User: The target is molybdopterin converting factor subunit 1.

Target sequence: MKVRILYFARLRETLSIDEETIELPERTTVETLLGILKNRHQALRRLRFLVAVNAEYASPNRGLREGDVIALFPPVSGG

Starting antibody Fv, numbered sequentially along each chain: VH: EVQLQQSGTVLARPGASVKMSCEASGYTSTNVDIHWVKQRPGQGLEWIGAIFIEVGVTSYIQKFKGKAKLTAVTSTTSVYMELSSLTNEDSAVYYCTLNDADYDEEYWGQGTLVTVSA VL: EIVLTQSPVTLSVTPGDSVSLSCRASRDISEVLHWFQQTSHESPRLLIKYASELESGIPSRFSGSGSGTDFTLSINSVETEDFGMYFCQQVLTEPLTFGGGTKLEIK

A model of the two together, with the target as the first chain:
Amino acid sequence: MKVRILYFARLRETLSIDEETIELPERTTVETLLGILKNRHQALRRLRFLVAVNAEYASPNRGLREGDVIALFPPVSGG
Amino acid sequence: EVQLQQSGTVLARPGASVKMSCEASGYTSTNVDIHWVKQRPGQGLEWIGAIFIEVGVTSYIQKFKGKAKLTAVTSTTSVYMELSSLTNEDSAVYYCTLNDADYDEEYWGQGTLVTVSA
Amino acid sequence: EIVLTQSPVTLSVTPGDSVSLSCRASRDISEVLHWFQQTSHESPRLLIKYASELESGIPSRFSGSGSGTDFTLSINSVETEDFGMYFCQQVLTEPLTFGGGTKLEIK
């Protein structure tokens, strides 16, 4: 299955990419995808970020499906 | 302690294929890749590709697509690289490396020497 | 593909000299660059992570600096075991790429 990864703000700036597509086995989880991405982009090991799948926050155990859009973005500092 | 053990020296003829192994032990993370690197005698390091062990997802540099094939045995620590249609240009030492995203660590195997000659 | 250019190709020094090795990237890679040492007959050894972070067990005479496109590995007072090849590697994005290497040899 194919999924799209979107990088925002400091993540996009550091990686110098704003999106990529990756082909994954069926039922790959969010947690597994993040491990793959941290090995492909080692800068991600040093950046703090949140993950949304199809515009909703997702648990690490959530299984991914064809066409899912995964957004990585830094946490917003606020009060 | 993480250890990488690579298979032994290969002597092969042009046109043949070779399959070499990289056995990793001592790591506890599931977020690990095995990368393969080629080094011809007296030359630099050339990245071939990587395999994410947990699910077997691979990536290759374009030069090695169709030339190298990375596989992992599910639920084991063994990874294989097969090189096909060997030529003299494939004579090199091939290293595997383990990259652990959880601990931000990298380990290198001892290398496998491949010699292709008529 | 991100190209890394190392210079000089060869650097001849006497033990005790201090040296700097250069790695230049074809585009901005932030600090996402590692340095490796390869002495004869052995696999490469990671020296510096993320341009400037000394790997555990590596002598403090090694240091790294730089960000963006220009990176430097420095060796303060070269010892005899330091002679060999030095490679930079960008790990910002695949395909991962290495520089062509700098040979550090005894004068």
């Amino acid at each position: 299955m194919k999924v799209r990864i979107l990088y925002f703000a400091r993540l996009r700036e550091t990686l110098s990419i704003d999106e990529e597509t990756i082909e994954l086995p069926e039922r790959t989880t969010v947690e597994t995808l993040l491990g793959i991405l941290k090995n492909r982009h080692q800068a991600l090991r040093r950046l703090r970020f949140l993950v949304a799948v199809n515009a909703e926050y997702a648990s690490p155990n959530r299984g991914l499906r064809e066409g899912d859009v995964i957004a990585l973005f830094p946490p917003v500092s606020g009060g | 302690e993480v250890q990488l053990q690579q298979s032994g020296t290969v002597l092969a003829r042009p046109g043949a294929s070779v399959k070499m192994s990289c056995e990793a032990s001592g790591y506890t993370s599931t977020n690990v890749d095995i990368h393969w690197v080629k080094q011809r005698p007296g030359q630099g390091l050339e990245w071939i590709g990587a395999i994410f062990i947990e699910v077997g997802v691979t990536s290759y540099i374009q030069k090695f697509k169709g030339k190298a094939k990375l596989t992992a045995v599910t639920s084991t620590t063994s990874v294989y690289m097969e090189l096909s249609s060997l030529t003299n240009e494939d004579s090199a030492v091939y290293y595997c490396t383990l990259n652990d995203a959880d601990y931000d660590e990298e380990y290198w195997g001892q290398g496998t020497l491949v010699t292709v000659s008529a | 593909e991100i190209v890394l250019t190392q210079s000089p190709v060869t650097l001849s020094v006497t033990p005790g000299d201090s040296v700097s090795l250069s790695c230049r990237a074809s585009r901005d890679i932030s600090e996402v660059l590692h340095w490796f040492q390869q002495t004869s007959h052995e696999s490469p050894r990671l020296l510096i992570k993320y341009a400037s972070e000394l790997e555990s067990g590596i002598p403090s005479r090694f240091s790294g600096s730089g960000s963006g496109t220009d990176f430097t590995l420095s060796i303060n007072s070269v010892e005899t075991e330091d002679f060999g090849m030095y490679f930079c590697q960008q790990v910002l994005t695949e395909p991962l790429t290495f520089g062509g290497g700098t040979k550090l040899e005894i004068k």

Every structure and verdict on binding here comes from computer modelling, not measurement.

What happens with serine in place of heavy-chain Asn31, which rests against target Gly35 and hydrogen-bonds through its backbone to target Asn39?

Expert: The substitution is predicted to be helpful and is carried forward. Serine keeps the backbone bond but loses the Gly35 contact. A small side chain may sit more easily beside the target helix, though the contacts do not explain the gain.

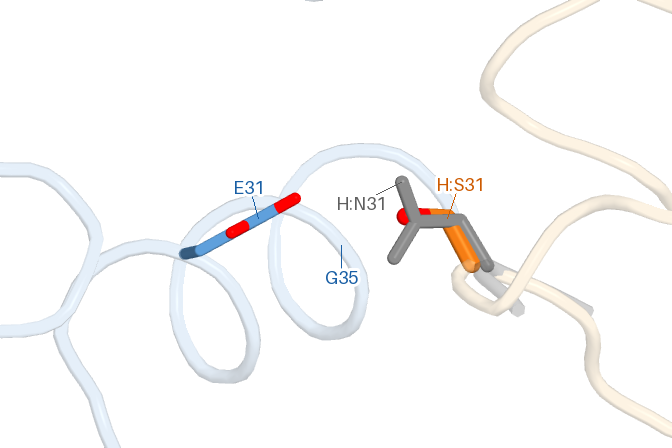
Serine in place of heavy-chain Asn31 near target Glu31 and Gly35, with the old side chain gray, the new one orange and the target blue. These views use one predicted model apiece and draw its polar contacts as dashes; the discussion ignores those that don't recur across predictions.

User: Consider heavy-chain arginine in place of Phe52 and serine in place of Asp100, with light-chain aspartate in place of His34 and glutamine in place of Leu92. On the target, Phe52 contacts Thr32, Gly35 and Ile36, Asp100 grazes Arg45, His34 hydrogen-bonds to Gln42, and Leu92 covers Thr14 and Leu15.

Expert: This mutant ranks far lower. Arg52 and Gln92 hydrogen-bond to target backbone, but Leu92's nonpolar contacts and His34's bond disappear. Polar groups may suit the surfaces around target Leu15 and Ile36 poorly, although no single substitution can be blamed.

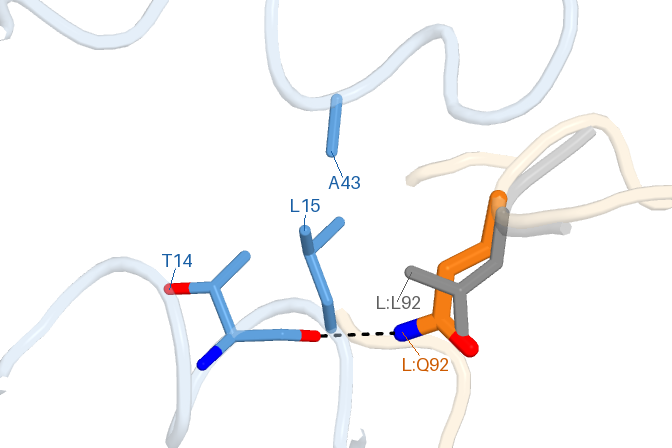
Glutamine in place of light-chain Leu92, with target Thr14, Leu15 and Ala43.

User: What about tyrosine in place of that same heavy-chain Phe52, plus light-chain phenylalanine in place of Val32, glutamine in place of Glu94 and tyrosine in place of Leu96? On the target, Val32 touches Ala43, Glu94 forms a salt bridge with Arg40, and Leu96 brushes Gln42.

Expert: Together they are predicted to stabilize the complex, and all are kept. Tyr52 exchanges target Thr32 for Asn39, while Phe32 adds target Arg46. Gln94 gives up the salt bridge but bonds to the target's Asn39 backbone, and Tyr96 bonds to the backbone of Asn39, Arg40 and Gln42. Satisfying exposed backbone where the target helix ends plausibly helps, but the credit belongs to the group.

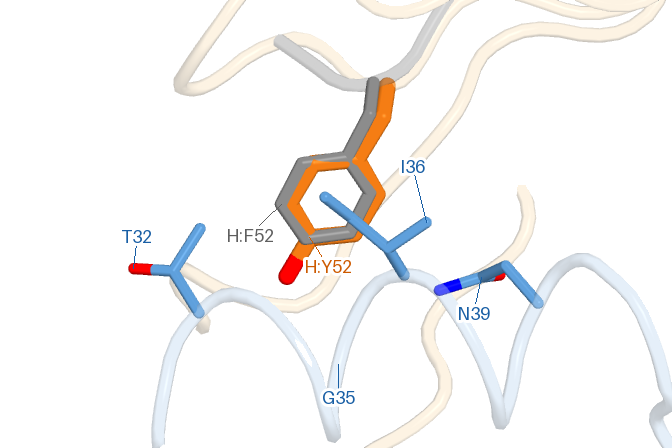
Tyrosine in place of heavy-chain Phe52, with target Thr32, Gly35, Ile36 and Asn39.

User: Take heavy-chain phenylalanine in place of Ser31, glutamate in place of Tyr52 and serine in place of Asp104, with light-chain aspartate in place of His34. On the target, Ser31 bonds to Asn39, Tyr52 covers Gly35, Ile36 and Asn39, Asp104 pairs with Arg45, and His34 only skims Gln42.

Expert: The set is predicted to be harmless but no improvement, so it is not adopted. Glu52 hardly reaches the target, and Ser104 and Asp34 make no lasting contact. Phe31 spreads over target Glu31, Thr32 and Gly35, perhaps offsetting those losses.

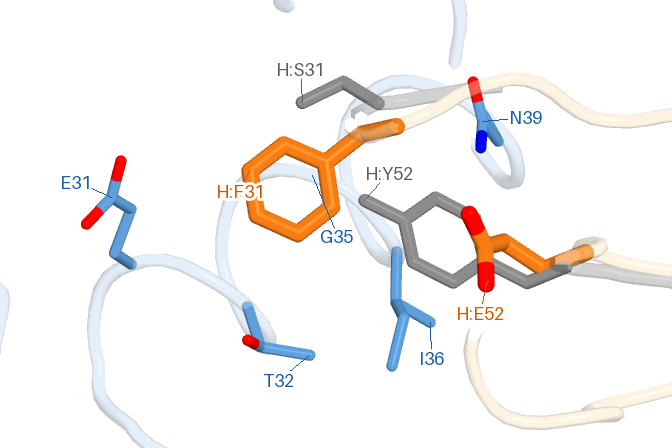
Phenylalanine in place of heavy-chain Ser31 and glutamate in place of Tyr52, with target Glu31, Thr32, Gly35, Ile36 and Asn39.

User: And glutamine alone in place of heavy-chain Tyr52, the ring over target Gly35, Ile36 and Asn39?

Expert: It ranks about level, and tyrosine stays. Glutamine retains only Ile36, and heavy-chain Glu54 and Val55 leave target Thr32. Heavy-chain Ser31 and Val55 pick up target Gly35 and Ile36 respectively, which may compensate.

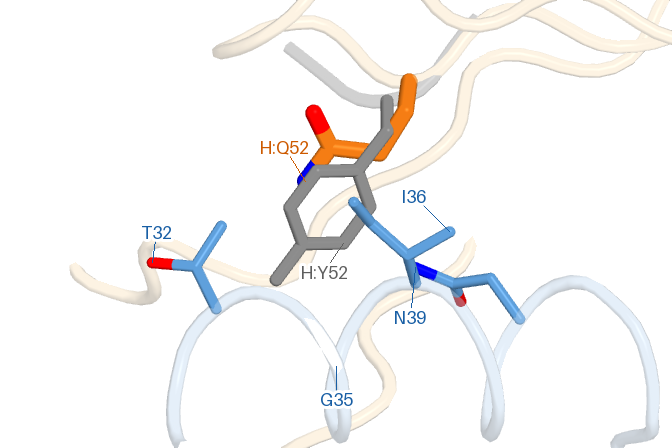
Glutamine in place of heavy-chain Tyr52, with target Thr32, Gly35, Ile36 and Asn39.

User: Heavy-chain Ala101 lies against target Arg45. How does glutamine in place of Ala101 fare?

Expert: This mutant is expected to be a stronger binder and becomes the best design so far. Glutamine reaches target Gly35 and Lys38 and hydrogen-bonds to the Gly35 backbone, while heavy-chain Asp33 gains a bond to target Asn39. A slender, flexible side chain with a polar tip seems to fit along this helix.

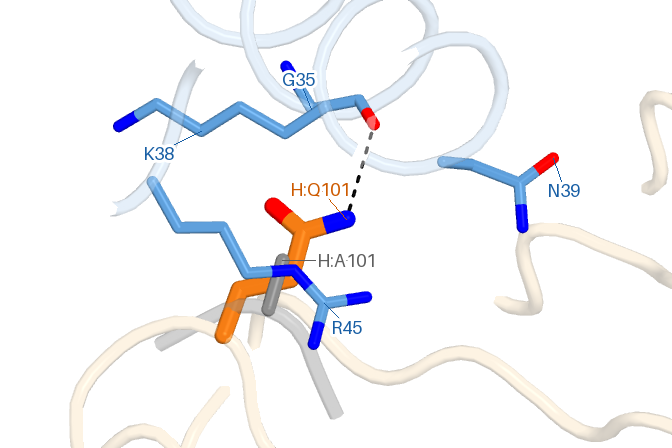
Glutamine in place of heavy-chain Ala101, with target Gly35, Lys38, Asn39 and Arg45.

User: Suppose the heavy chain takes leucine in place of Ala50 and proline in place of Ser59, both marginal neighbours of target Asn39. The light chain takes isoleucine in place of Arg27, which hydrogen-bonds to target Thr14, Leu15 and Ser16, and phenylalanine in place of Tyr50, which leans on target Arg46.

Expert: The mutant ranks far below the best design so far, and its placement on the target is too uncertain to describe contacts. Isoleucine cannot supply arginine's side-chain hydrogen bonds, and proline or a bulkier leucine could distort the heavy-chain loop, but these are only possibilities.

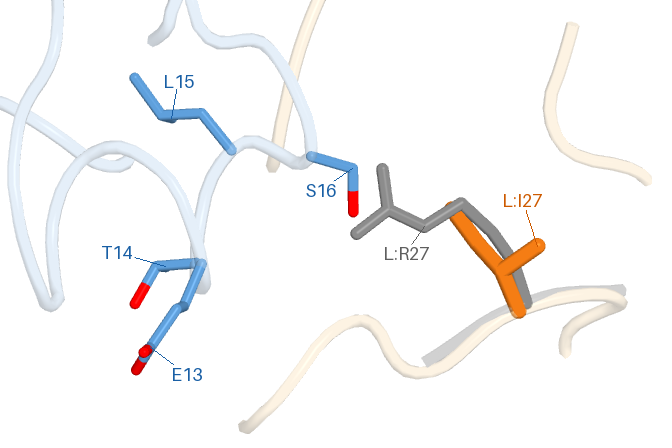
Isoleucine in place of light-chain Arg27, with target Glu13, Thr14, Leu15 and Ser16.

User: What about tyrosine in place of heavy-chain Gln101, which bonds to target Gly35 and touches Lys38?

Expert: It is predicted to destabilize the complex severely. Tyrosine still touches Gly35 and Lys38, adds target Arg45, and moves its hydrogen bond to the target's Asn39 backbone. Those contacts do not account for the drop; the rigid ring may fit less comfortably than glutamine.

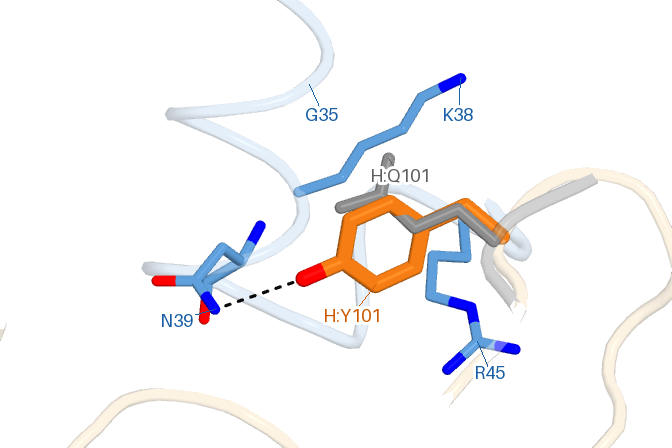
Tyrosine in place of heavy-chain Gln101, with target Gly35, Lys38, Asn39 and Arg45.

User: Consider heavy-chain valine in place of Tyr52 and leucine in place of Val57, with light-chain methionine in place of Tyr50 and phenylalanine in place of Tyr96. On the target, Tyr52 covers Gly35, Ile36 and Asn39, Val57 meets Pro25 and Ile36, Tyr50 meets Arg46, and Tyr96 bonds to the backbone from Asn39 to Gln42.

Expert: A much weaker binder is expected. Met50 keeps its contact, but Val52 and Leu57 only graze the target. Phe96 still touches target Gln42 yet, lacking the hydroxyl, loses the backbone bonds. That loss and the looser heavy-chain fit could both contribute.

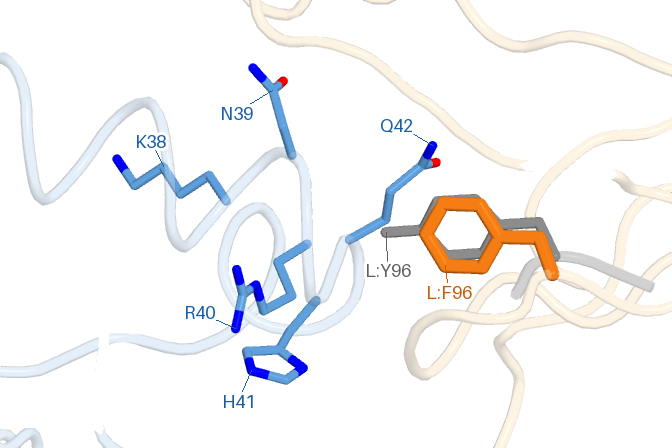
Phenylalanine in place of light-chain Tyr96, with target Lys38, Asn39, Arg40, His41 and Gln42.

User: How about heavy-chain methionine in place of Asp33 and histidine in place of Asp104, with light-chain glutamate in place of Phe32 and alanine in place of Val91? On the target, Asp33 engages Asn39 and Arg45, Asp104 now pairs with Arg46, Phe32 spans Thr14, Ala43 and Arg46, and Val91 touches Gln42.

Expert: The combination is predicted to be very harmful, and no reliable bound arrangement emerges. Removing acidic partners of the target's arginines along with nonpolar contacts probably costs too much at once.

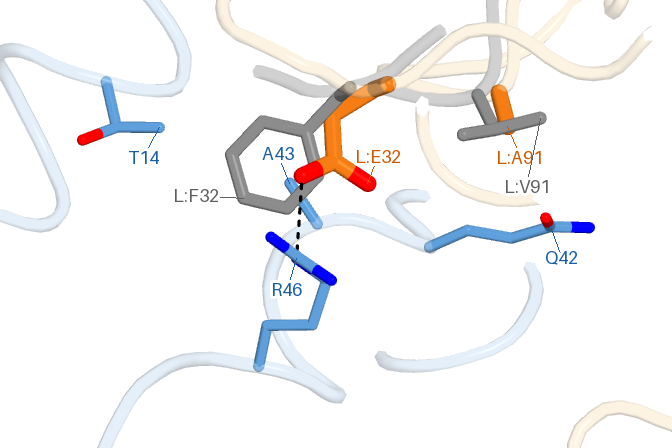
Glutamate in place of light-chain Phe32 and alanine in place of Val91, with target Thr14, Gln42, Ala43 and Arg46.

User: What does histidine do in place of heavy-chain Tyr52, over target Gly35, Ile36 and Asn39?

Expert: It ranks lower. Histidine keeps only Ile36, and heavy-chain Glu54 and Val55 lose target Thr32. Glutamine had similar losses in an earlier design without a penalty, so the difference may be that histidine's neighbours gain nothing in return.

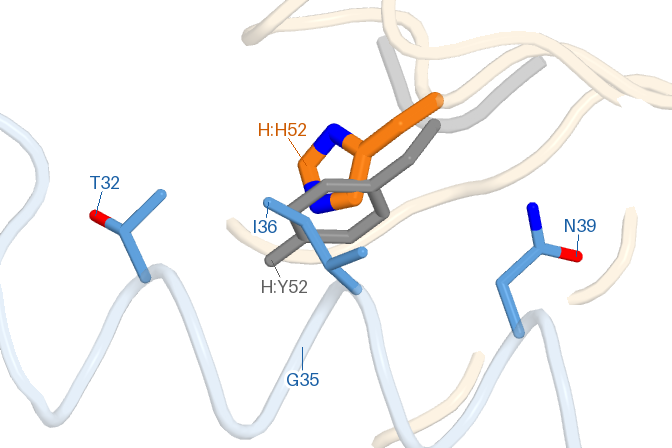
Histidine in place of heavy-chain Tyr52, with target Thr32, Gly35, Ile36 and Asn39.

User: Take heavy-chain glutamate in place of that Tyr52 and glutamine in place of Asp104, with light-chain phenylalanine in place of Tyr50 and methionine in place of Leu92. On the target, Asp104 and Tyr50 both meet Arg46, while Leu92 covers Thr14 and Leu15.

Expert: These are predicted to destabilize the complex greatly. Phe50 holds its contact, but Glu52 and Gln104 scarcely engage, and Met92 keeps only backbone bonds to target Gln42 and Ala43. Similar heavy-chain losses were tolerated earlier alongside heavy-chain Phe31, so its absence or the loss of Leu92 may matter.

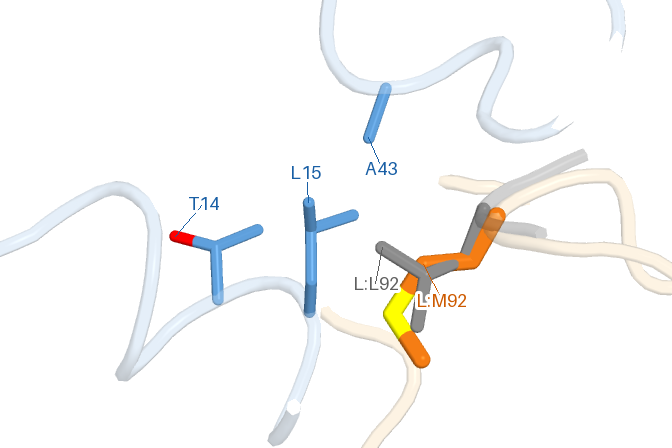
Methionine in place of light-chain Leu92, with target Thr14, Leu15 and Ala43.

User: What about valine in place of light-chain Phe32, restoring the starting residue? The ring touches target Thr14, Ala43 and Arg46.

Expert: This substitution alone is predicted to be very harmful. Valine reaches only Ala43, and heavy-chain contacts around target Lys38 and Asn39 rearrange. The ring appears to bridge neighbouring target helices, a gap too wide for valine.

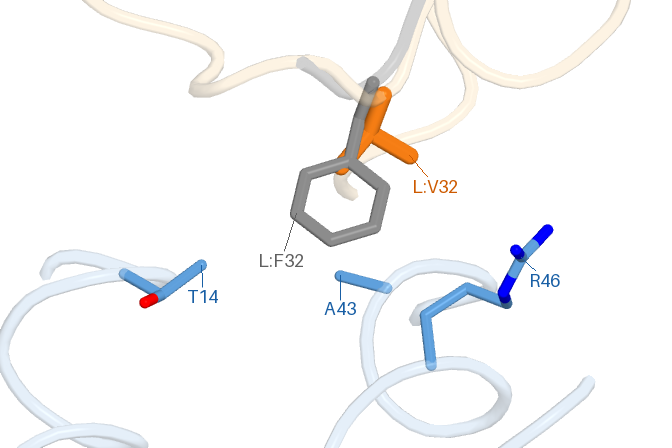
Valine in place of light-chain Phe32, with target Thr14, Ala43 and Arg46.

User: And arginine in place of heavy-chain Glu54, which touches and hydrogen-bonds to target Thr32?

Expert: The charge reversal is predicted to be harmless, without a gain, so glutamate stays. Arginine leaves Thr32 and forms a salt bridge with target Glu31, apparently an even trade.

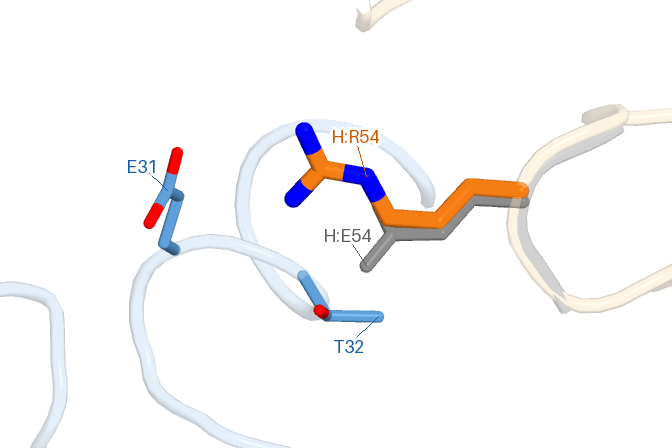
Arginine in place of heavy-chain Glu54, with target Glu31 and Thr32.

User: What about alanine in place of heavy-chain Ile51, which is only fleetingly near target Asn39?

Expert: The ranking is essentially unchanged, and isoleucine stays. Alanine is equally peripheral, suggesting that this side chain contributes little directly.

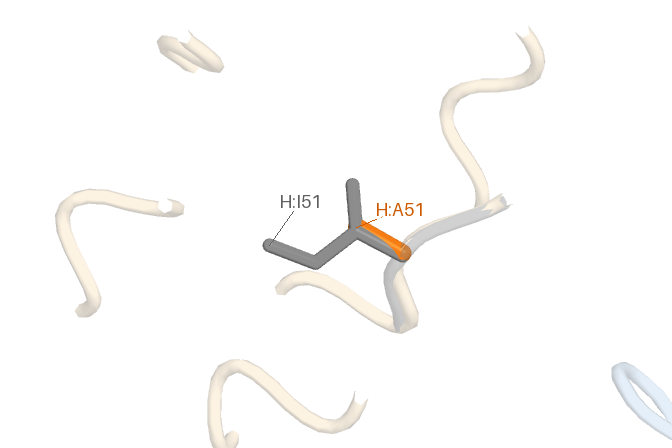
Alanine in place of heavy-chain Ile51, with no target residue close enough to be drawn.

User: Which design is best overall, and what does this target want?

Expert: The best carries heavy-chain Ser31, Tyr52 and Gln101 with light-chain Phe32, Gln94 and Tyr96. It is expected to be a much stronger binder than the start, and its interface is modelled with confidence.

Final sequence: VH: EVQLQQSGTVLARPGASVKMSCEASGYTSTSVDIHWVKQRPGQGLEWIGAIYIEVGVTSYIQKFKGKAKLTAVTSTTSVYMELSSLTNEDSAVYYCTLNDQDYDEEYWGQGTLVTVSA VL: EIVLTQSPVTLSVTPGDSVSLSCRASRDISEFLHWFQQTSHESPRLLIKYASELESGIPSRFSGSGSGTDFTLSINSVETEDFGMYFCQQVLTQPYTFGGGTKLEIK

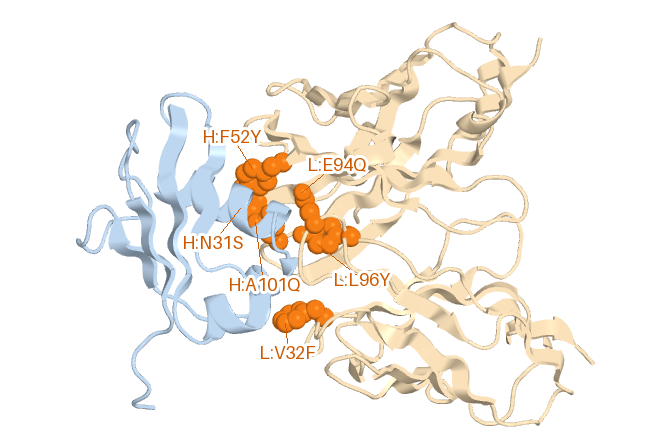
The whole final complex, with the target pale blue, the binder pale orange and side chains that differ from the start as orange spheres.

The predictions favor a broad ring at light-chain 32, spanning target Thr14, Ala43 and Arg46, and a flexible amide at heavy-chain 101 beside target Gly35 and Lys38. Single substitutions support both. Grouped changes suggest keeping light-chain Gln94 and Tyr96 as hydrogen-bond partners for the target backbone from Asn39 to Gln42, light-chain Leu92 and Arg27 around target Leu15, and heavy-chain Asp33 and Asp104 facing the target's arginines.

Over target Ile36, heavy-chain 52 suits tyrosine, with glutamine tolerated in an earlier design. Heavy-chain 31 prefers serine to asparagine, 54 accepts either glutamate or arginine, and 51 tolerates alanine. The predictions argue against valine at light-chain 32, tyrosine at heavy-chain 101, histidine at heavy-chain 52, and stripping several polar anchors at once.